Target, a bacterial bifunctional deaminase-reductase C-terminal domain-containing protein from Micromonospora: MRKLVYYIATTLDGFIAGPDGADPTGPGGFWPVPDDYLHHLVSEYPETLPGPARQAFGITDQGSRFDTVLEGRHSYEVGLKAGVTDAYPHLRHLVFSRTLGSSPDPAVEVIGQDPIATVRELKRHDGKDVWVIGGGALAGALYPEIDQLIIKLAPLTIGAGIPLFGRDAVFTPRTWRLTDHTVLDSGALFLTYTRTQTGNEPA

Starting binder, a nanobody (VHH) of 115 residues: QVQLVESGGALVQPGGSLRLSCAASGFNVKIQNMRWYRQAPGKEREWVAGMYVFFGSISYEDSVKGRFTISRDDARNTVYLQMNSLKPEDTAVYYCNVIYGGSYWGQGTQVTVSS

The predicted pose of the binder on its target:
């Protein structure tokens, strides 16, 4: 069964971006990108790098984990501001927005409807796992459907910003089982958490 | 170890041109986000231009768009800032920057635009 995987970088204090929601590695950025972190992305998560980065790093590996990427409009706009209308041409690329209208790129599907229903339909079909790239608002909306977290924990605090599940997340405690980890010399951690079943509730 | 060394700062007349260099060691400029900042006397350091590898983009602060060009030479591991049509308000110490395991800066190079 396909999993919905939230694969995202966070600060030690639980933020995915600064207060303005801009690309934290872009103009005015503050997010460290040491070589061991980049090497780990290339070797273990090659399909999660945007097309321009894949070209610059010489990546030919199509990746084995994901075949589909989901993002919200704000997250999609980061690439648009850089002049890139489909950063993931090697994946099925879905953008959730009720306001974007027609897709800027025929290879990118713009979805104006319920993300939960879309994800449940994706999970009914065979395929690789589905990657939620972000932002926080989309991840928050998909919270009931997320099966796995892959957290790229940066050795950084910023004190304020966009929380992991967005500003409007509803208080809903859940537990997760740590199923994999990697500790890099730079101090970055890759942590895989799998959703646990709660009590006697069915899967 | 990460090191950045800026050079090329000079006194120039308004309307003149200048090319700054940032020689990097301890990492590869081709695979890193490289930035130029400047700091005028009594002011905060401000972002000027950047090369960003993930989306393959180049960005400029609005006041320098069309006048400044960031580029790099991968073989020399060096980043450049070509500055054209210089104005008195471009007078500053210019720094290159990388955020690698922390934020690293060069010593800066002084650009002075004066008649």
């Amino acid at each position: 069964m396909r999993k919905l995987v939230y694969y995202i970088a966070t600060t030690l204090d639980g933020f995915i971006a600064g207060p303005d929601g801009a690309d934290p590695t872009g103009p005015g950025g503050f997010w460290p990108v040491p070589d061991d972190y980049l090497h780990h992305l290339v070797s273990e998560y090659p399909e999660t790098l945007p097309g321009p980065a894949r070209q610059a790093f010489g990546i030919t590996d199509q990746g084995s984990r994901f075949d589909t990427v989901l993002e919200g409009r704000h997250s999609y706009e980061v690439g648009l501001k850089a002049g890139v209308t489909d950063a993931y041409p090697h994946l099925r690329h879905l953008v959730f927005s009720r306001t974007l209208g027609s897709s800027p790129d025929p290879a990118v599907e713009v979805i104006g409807q319920d993300p939960i229903a879309t994800v449940r339909e994706l999970k009914r079909h065979d395929g690789k796992d589905v990657w939620v790239i972000g932002g926080g608002a989309l991840a928050g909306a998909l919270y009931p459907e997320i099966d796995q977290l892959i957290i790229k924990l940066a050795p950084l605090t910023i004190g304020a910003g966009i929380p992991l599940f967005g500003r409007d997340a509803v208080f809903t405690p859940r537990t997760w089982r740590l199923t994999d980890h990697t500790v890099l010399d730079s101090g970055a951690l890759f942590l895989t958490y799998t959703r646990t079943q709660t009590g006697n509730e069915p899967a | 170890q990460v090191q950045l060394v800026e050079s090329g700062g000079a006194l120039v007349q308004p309307g003149g041109s200048l090319r700054l260099s940032c020689a990097a060691s301890g990492f590869n400029v081709k695979i890193q986000n490289m930035r130029w900042y400047r700091q005028a006397p009594g002011k905060e350091r401000e972002w000027v231009a950047g090369m960003y590898v993930f989306f393959g983009s180049i960005s400029y602060e609005d006041s320098v768009k069309g006048r400044f060009t960031i580029s790099r030479d991968d073989a020399r591991n060096t980043v450049y800032l070509q500055m054209n049509s210089l104005k008195p308000e471009d007078t500053a110490v210019y720094y290159c920057n990388v955020i690698y395991g922390g934020s690293y800066w060069g010593q800066g190079t002084q650009v002075t635009v004066s008649s």

The site on the target includes a loop running from D23 to P34, followed by helical D35 and L38. It also takes in two largely nonpolar groups of residues, one including L49, P50, A53 and F57, the other V78, G79, A82, V84 and A87. Numbering is sequential along each chain and follows no antibody scheme.

All structures, and all gains, losses and neutral effects, are computational estimates rather than measurements. Each variant is built on and compared with the best design so far, called the reference.

## Variant 1: Q32Y

Does Q32Y make this binder stickier to the target?

Prediction: No, far less sticky. In CDR1, Q32 hydrogen-bonds to target D35 and to the backbone of target V33. With tyrosine, the complex cannot be modelled reliably, so its contacts are unknown. A bulky ring is plausibly a poor substitute for the slender amide. The starting design remains the reference.

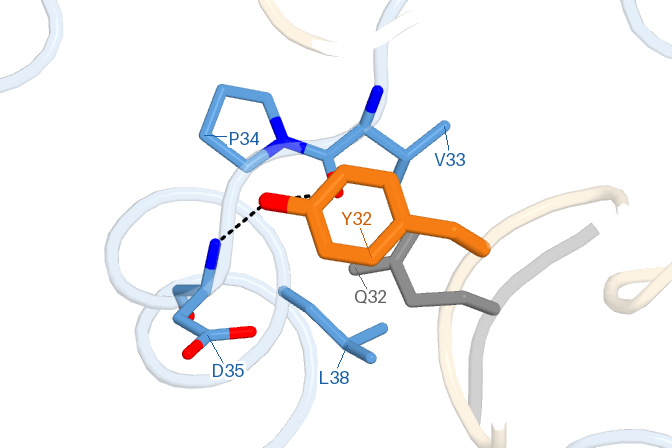
Q32Y near target V33, P34, D35 and L38, with the old side chain in gray, the new one in orange and target residues in blue. These views use one predicted model apiece and draw its polar contacts as dashes; the description keeps to bonds found in a majority of the models.

## Variant 2: S57N+Y100N

Is S57N+Y100N bad news for binding?

Prediction: No, good news: binding rises. In CDR2, residue 57 rests against target A82 before and after. In CDR3, N100 keeps the hydrogen bond to target D35 and the backbone pairing with V33, while trading the tyrosine's packing on P34 and D35 for a bond to the D35 backbone. A small amide may suit this polar spot, but neither mutation is tested alone. This variant becomes the reference.

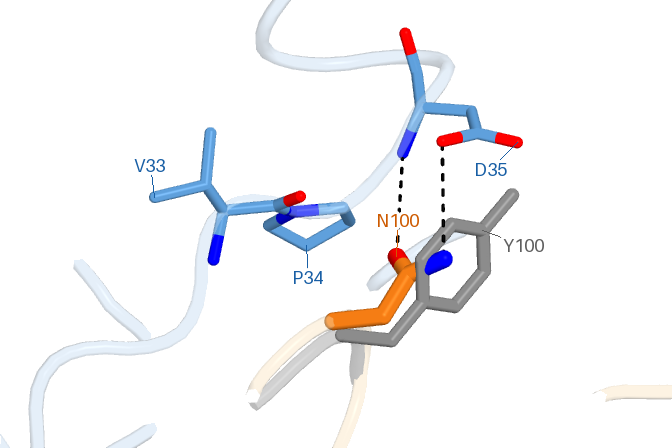
Y100N beside target V33, P34 and D35.

## Variant 3: F55Y

Is F55Y expected to increase the binder's affinity for the target?

Prediction: No; little change is expected. In CDR2, F55 sits against target P50, V78, G79, A82, V84 and A87, and tyrosine meets the same residues. The shared ring seems to do the work, with no evident benefit from the hydroxyl. The reference keeps F55.

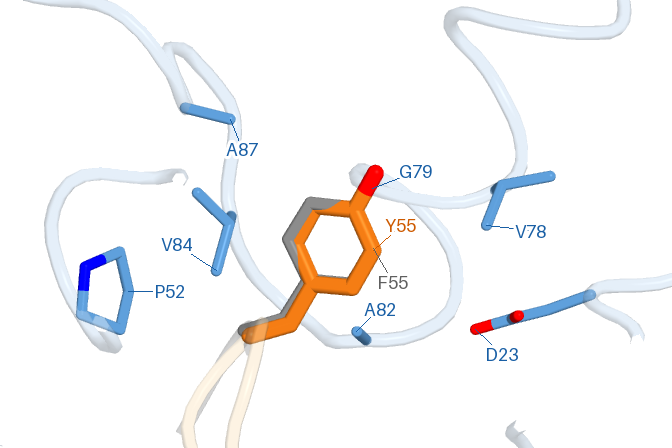
F55Y among target V78, G79, A82, V84 and A87.

## Variant 4: F55R

F55R: keep or toss, binding-wise?

Prediction: Toss; binding worsens sharply. Arginine forms a salt bridge with target D23, but of the ring's former partners it retains only V78. The binder's neighboring F54 also loses its contact with target P50 and its backbone bond to A53. A new charge pair apparently cannot repay the loss of so much nonpolar packing.

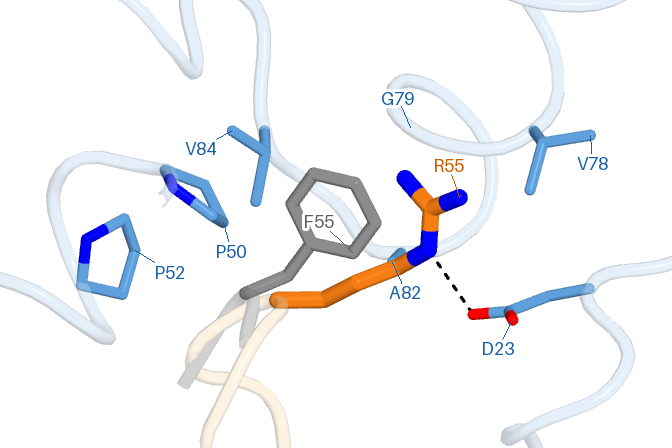
F55R with target D23, P50, V78, A82 and V84.

## Variant 5: K30Y

What is the binding consequence of K30Y?

Prediction: Essentially unaltered binding. K30, in CDR1, only grazes target A56 and F57, whereas tyrosine settles against F57. Pairing aromatic rings can be favorable, but this contact may be too peripheral to matter. The reference keeps K30.

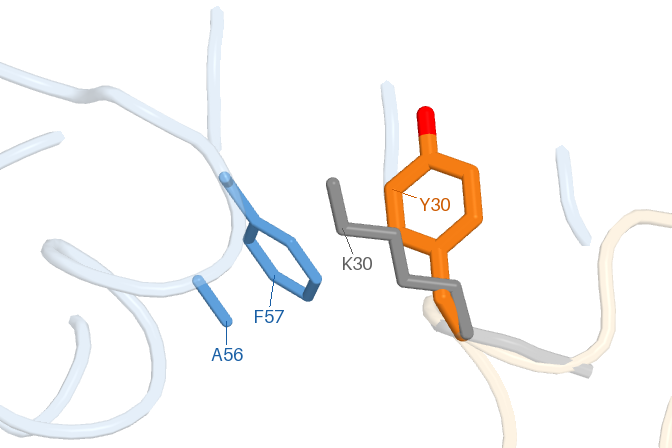
K30Y next to target A56 and F57.

## Variant 6: I99L

Is I99L predicted to strengthen or weaken binding?

Prediction: It should strengthen it. In the reference, I99 of CDR3 lies against target F30 and P32. Leucine keeps F30, gives up P32 and makes a backbone hydrogen bond with target V33, a bond also seen with isoleucine in the starting design. Moving the side-chain branch away from the backbone may ease the fit along this loop. L99 joins N57 and N100 in the new reference.

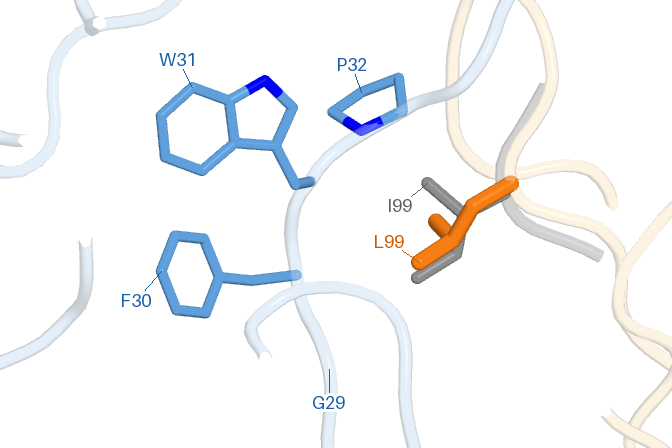
I99L alongside target G29, F30, W31 and P32.

## Variant 7: N33S+L99F

Does N33S+L99F make the binder stickier?

Prediction: No, less sticky. In CDR1, N33 hydrogen-bonds to the backbone of target T25, which the shorter serine scarcely reaches. F99 keeps leucine's contacts and adds target W31 and P32, and binder F54 picks up T25, but binder N100 loses its backbone bond with V33. The lost hydrogen bonds may outweigh the extra packing, though the blame cannot be assigned to either mutation. Neither is carried forward.

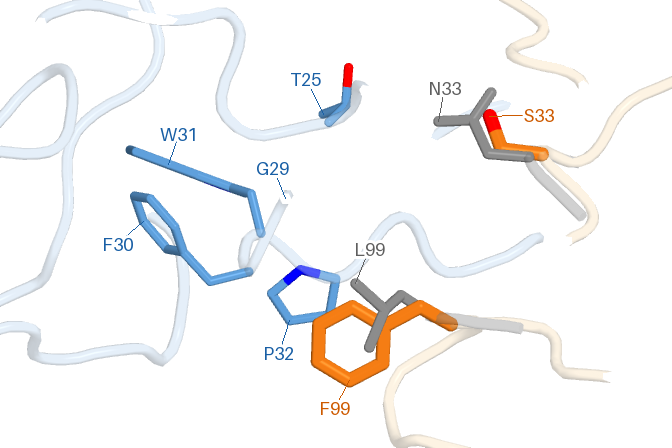
N33S+L99F with target T25, F30, W31 and P32.

## Variant 8: Y52I

Is Y52I bad news for binding?

Prediction: Yes, binding suffers badly. Both tyrosine and isoleucine at this CDR2 position lie against target G26 and P27. The variant even gains packing, from binder W47, S59 and L99 to target G28, P27 and P32 respectively, so the contacts do not explain the drop. One possibility is that a flat ring covers a glycine-proline stretch better than a branched chain does. Y52 stays.

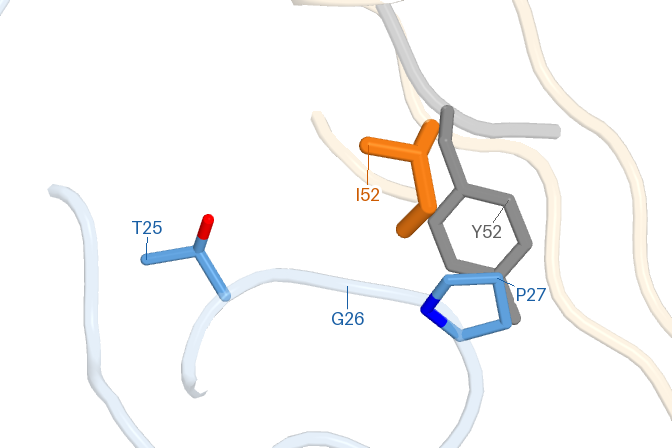
Y52I beside target T25, G26 and P27.

## Variant 9: R35L+L99M

Is R35L+L99M expected to increase affinity?

Prediction: No; a decrease is expected. Binder R35 hydrogen-bonds to the backbone of target T25 and G26, while leucine has no side-chain donor and finds no lasting contact. M99 touches target F30 and P32, but both it and binder N100 lose their backbone bonds with V33. Binder W47 also leaves target P27, although F54 gains T25. The missing hydrogen bonds are a likely cost, with each mutation's share unresolved. The reference is unchanged.

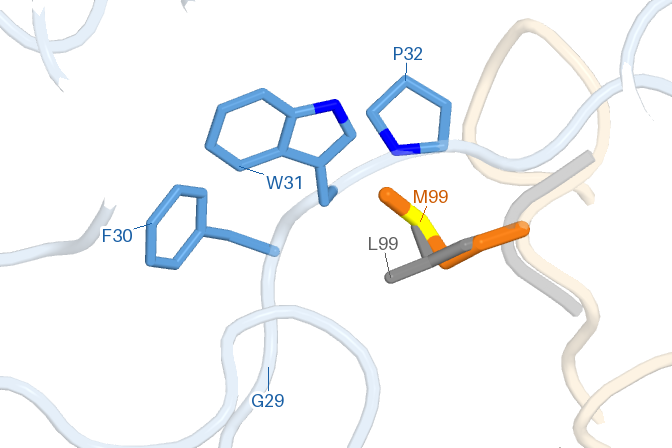
L99M near target G29, F30, W31 and P32.

## Variant 10: F55N

F55N: keep or toss, as far as binding goes?

Prediction: Toss; binding worsens greatly. Where phenylalanine packs broadly, asparagine only brushes target D23, P52, A82 and V84, and binder F54 loses target P50. A short polar amide probably leaves this nonpolar patch poorly covered.

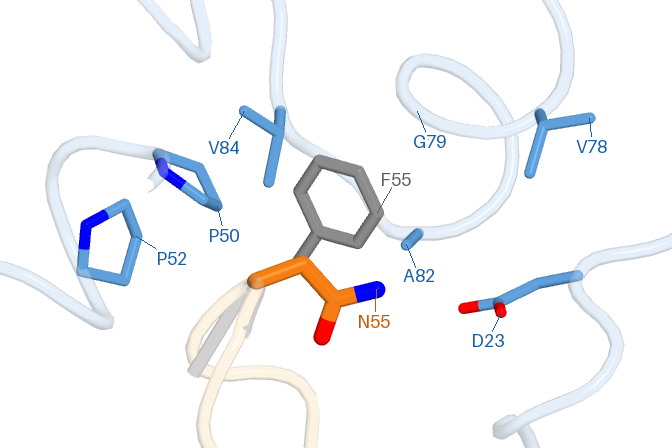
F55N among target D23, P50, P52, A82 and V84.

## Variant 11: S59V

What does S59V mean for binding to the target?

Prediction: Binding is about the same. S59, in CDR2, makes only glancing contact with target P27, and valine packs against it properly. Proline is a reasonable partner for a small hydrophobic side chain, but the added surface seems too modest to count. The reference keeps S59.

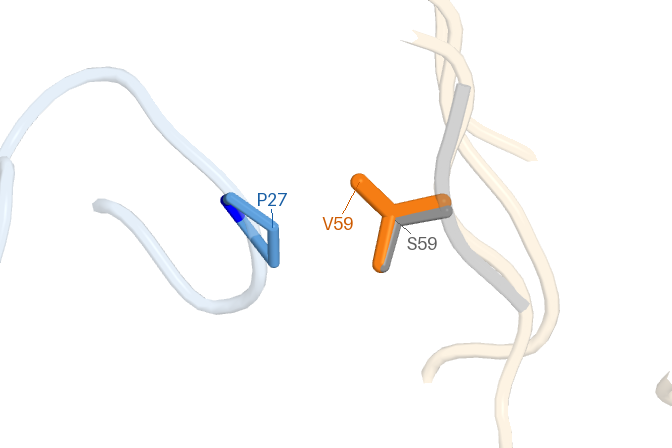
S59V next to target P27.

## Variant 12: V53Y

Is V53Y predicted to strengthen or weaken binding?

Prediction: It should weaken it. V53, in CDR2, contacts target F57, and tyrosine reaches L38 and A53 as well. However, binder F54 loses target L38 and L49, and binder N100 loses its bond to the D35 backbone. The larger residue appears to win its contacts at the expense of existing ones. V53 stays.

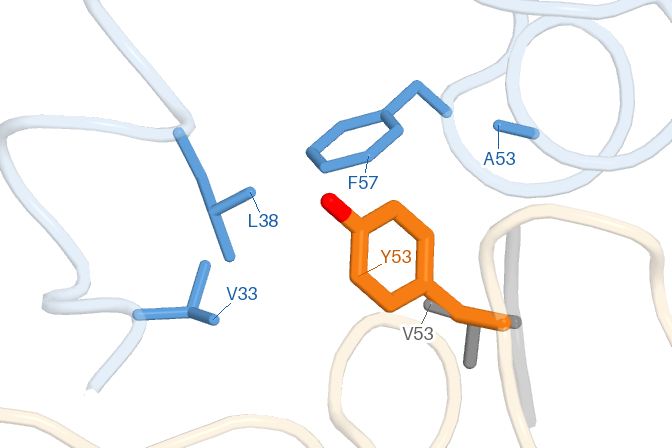
V53Y with target V33, L38, A53 and F57.

## Variant 13: L99W

Does L99W make the binder stickier to the target?

Prediction: No, much less sticky. Tryptophan keeps the contact with target F30 and the backbone bond with V33, and adds P32. Next door, binder N100 loses its own backbone bond with V33, as it does in the variants containing F99 or M99. The large indole may push CDR3 out of alignment with the target loop. L99 stays.

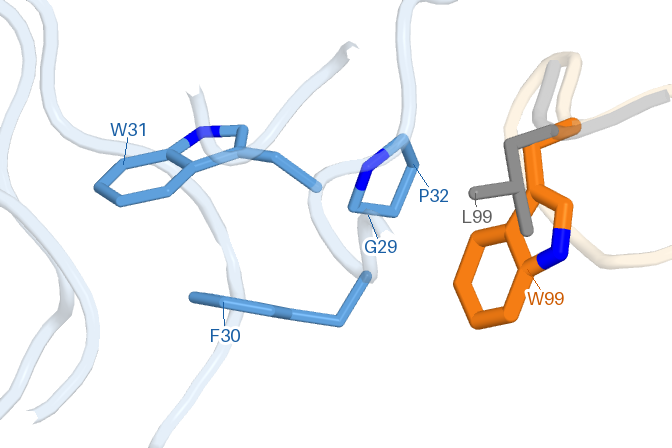
L99W alongside target G29, F30, W31 and P32.

## Variant 14: Y52K

Does Y52K spell trouble for binding?

Prediction: Yes, binding suffers severely. Lysine keeps target P27, loses G26, forms a salt bridge with D23, and both touches and hydrogen-bonds to T25. Meanwhile, binder R35 swaps its bonds to the target backbone at T25 and G26 for one at G29. In CDR3, L99 gains target P32, but N100 loses its bond with V33. The new polar contacts seem unable to make up for the missing ring and the rearranged bonds. Y52 stays.

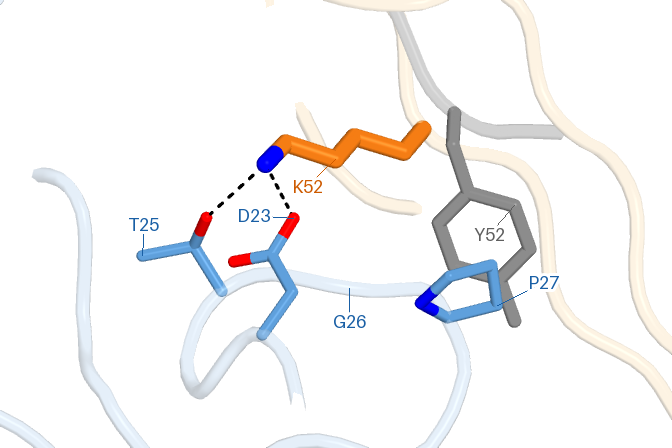
Y52K near target D23, T25, G26 and P27.

## Variant 15: F55S

Is F55S expected to raise affinity for the target?

Prediction: No; a large decrease is expected. Serine gives up the ring's packing and merely skims target P52, A82 and V84. Binder F54 now leans on target A53 but loses its backbone bond to it. Serine is probably too small and polar for this patch, consistent with tyrosine being the only tolerated replacement among those tried. F55 stays.

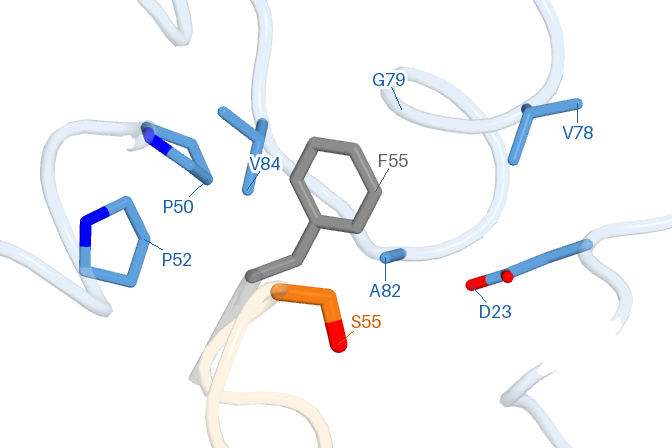
F55S among target P50, P52, V78, A82 and V84.

## The final design

The best design overall is the starting nanobody with S57N+I99L+Y100N. It is predicted to bind better than the start, and its interface is modelled with confidence.

Final sequence: QVQLVESGGALVQPGGSLRLSCAASGFNVKIQNMRWYRQAPGKEREWVAGMYVFFGNISYEDSVKGRFTISRDDARNTVYLQMNSLKPEDTAVYYCNVLNGGSYWGQGTQVTVSS

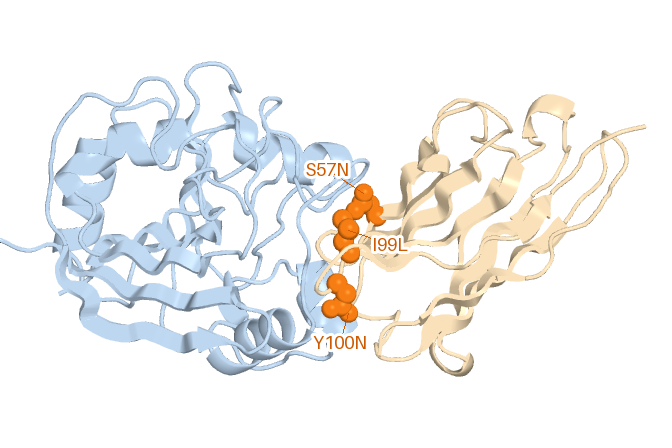
The whole final complex, with the target in pale blue, the binder in pale orange and the side chains that differ from the start as orange spheres.

## What this target wants from a binder

The predictions favor aromatic rings in CDR2. Binder position 55 does best with phenylalanine or tyrosine against the target's nonpolar patch around V78, A82 and V84, and position 52 with tyrosine over target G26 and P27. A compact valine at 53 appears to leave binder F54 room to reach target L38, L49 and P50.

Along the target loop, they favor preserving hydrogen bonds: binder Q32 to target V33 and D35, binder N33 and R35 to the backbone around T25, and binder positions 99 and 100 to the V33 backbone. Leucine is the best residue tried at 99. Asparagines at 57 and 100 are supported only as a pair, and the evidence for N33 and R35 also comes from double mutations.

The predictions argue against small polar or positively charged residues at 55, isoleucine or lysine at 52, and bulky rings at 32, 53 or 99. Extra packing at 30 or 59 brings no clear benefit, and a salt bridge to target D23 does not pay for the loss of an aromatic ring.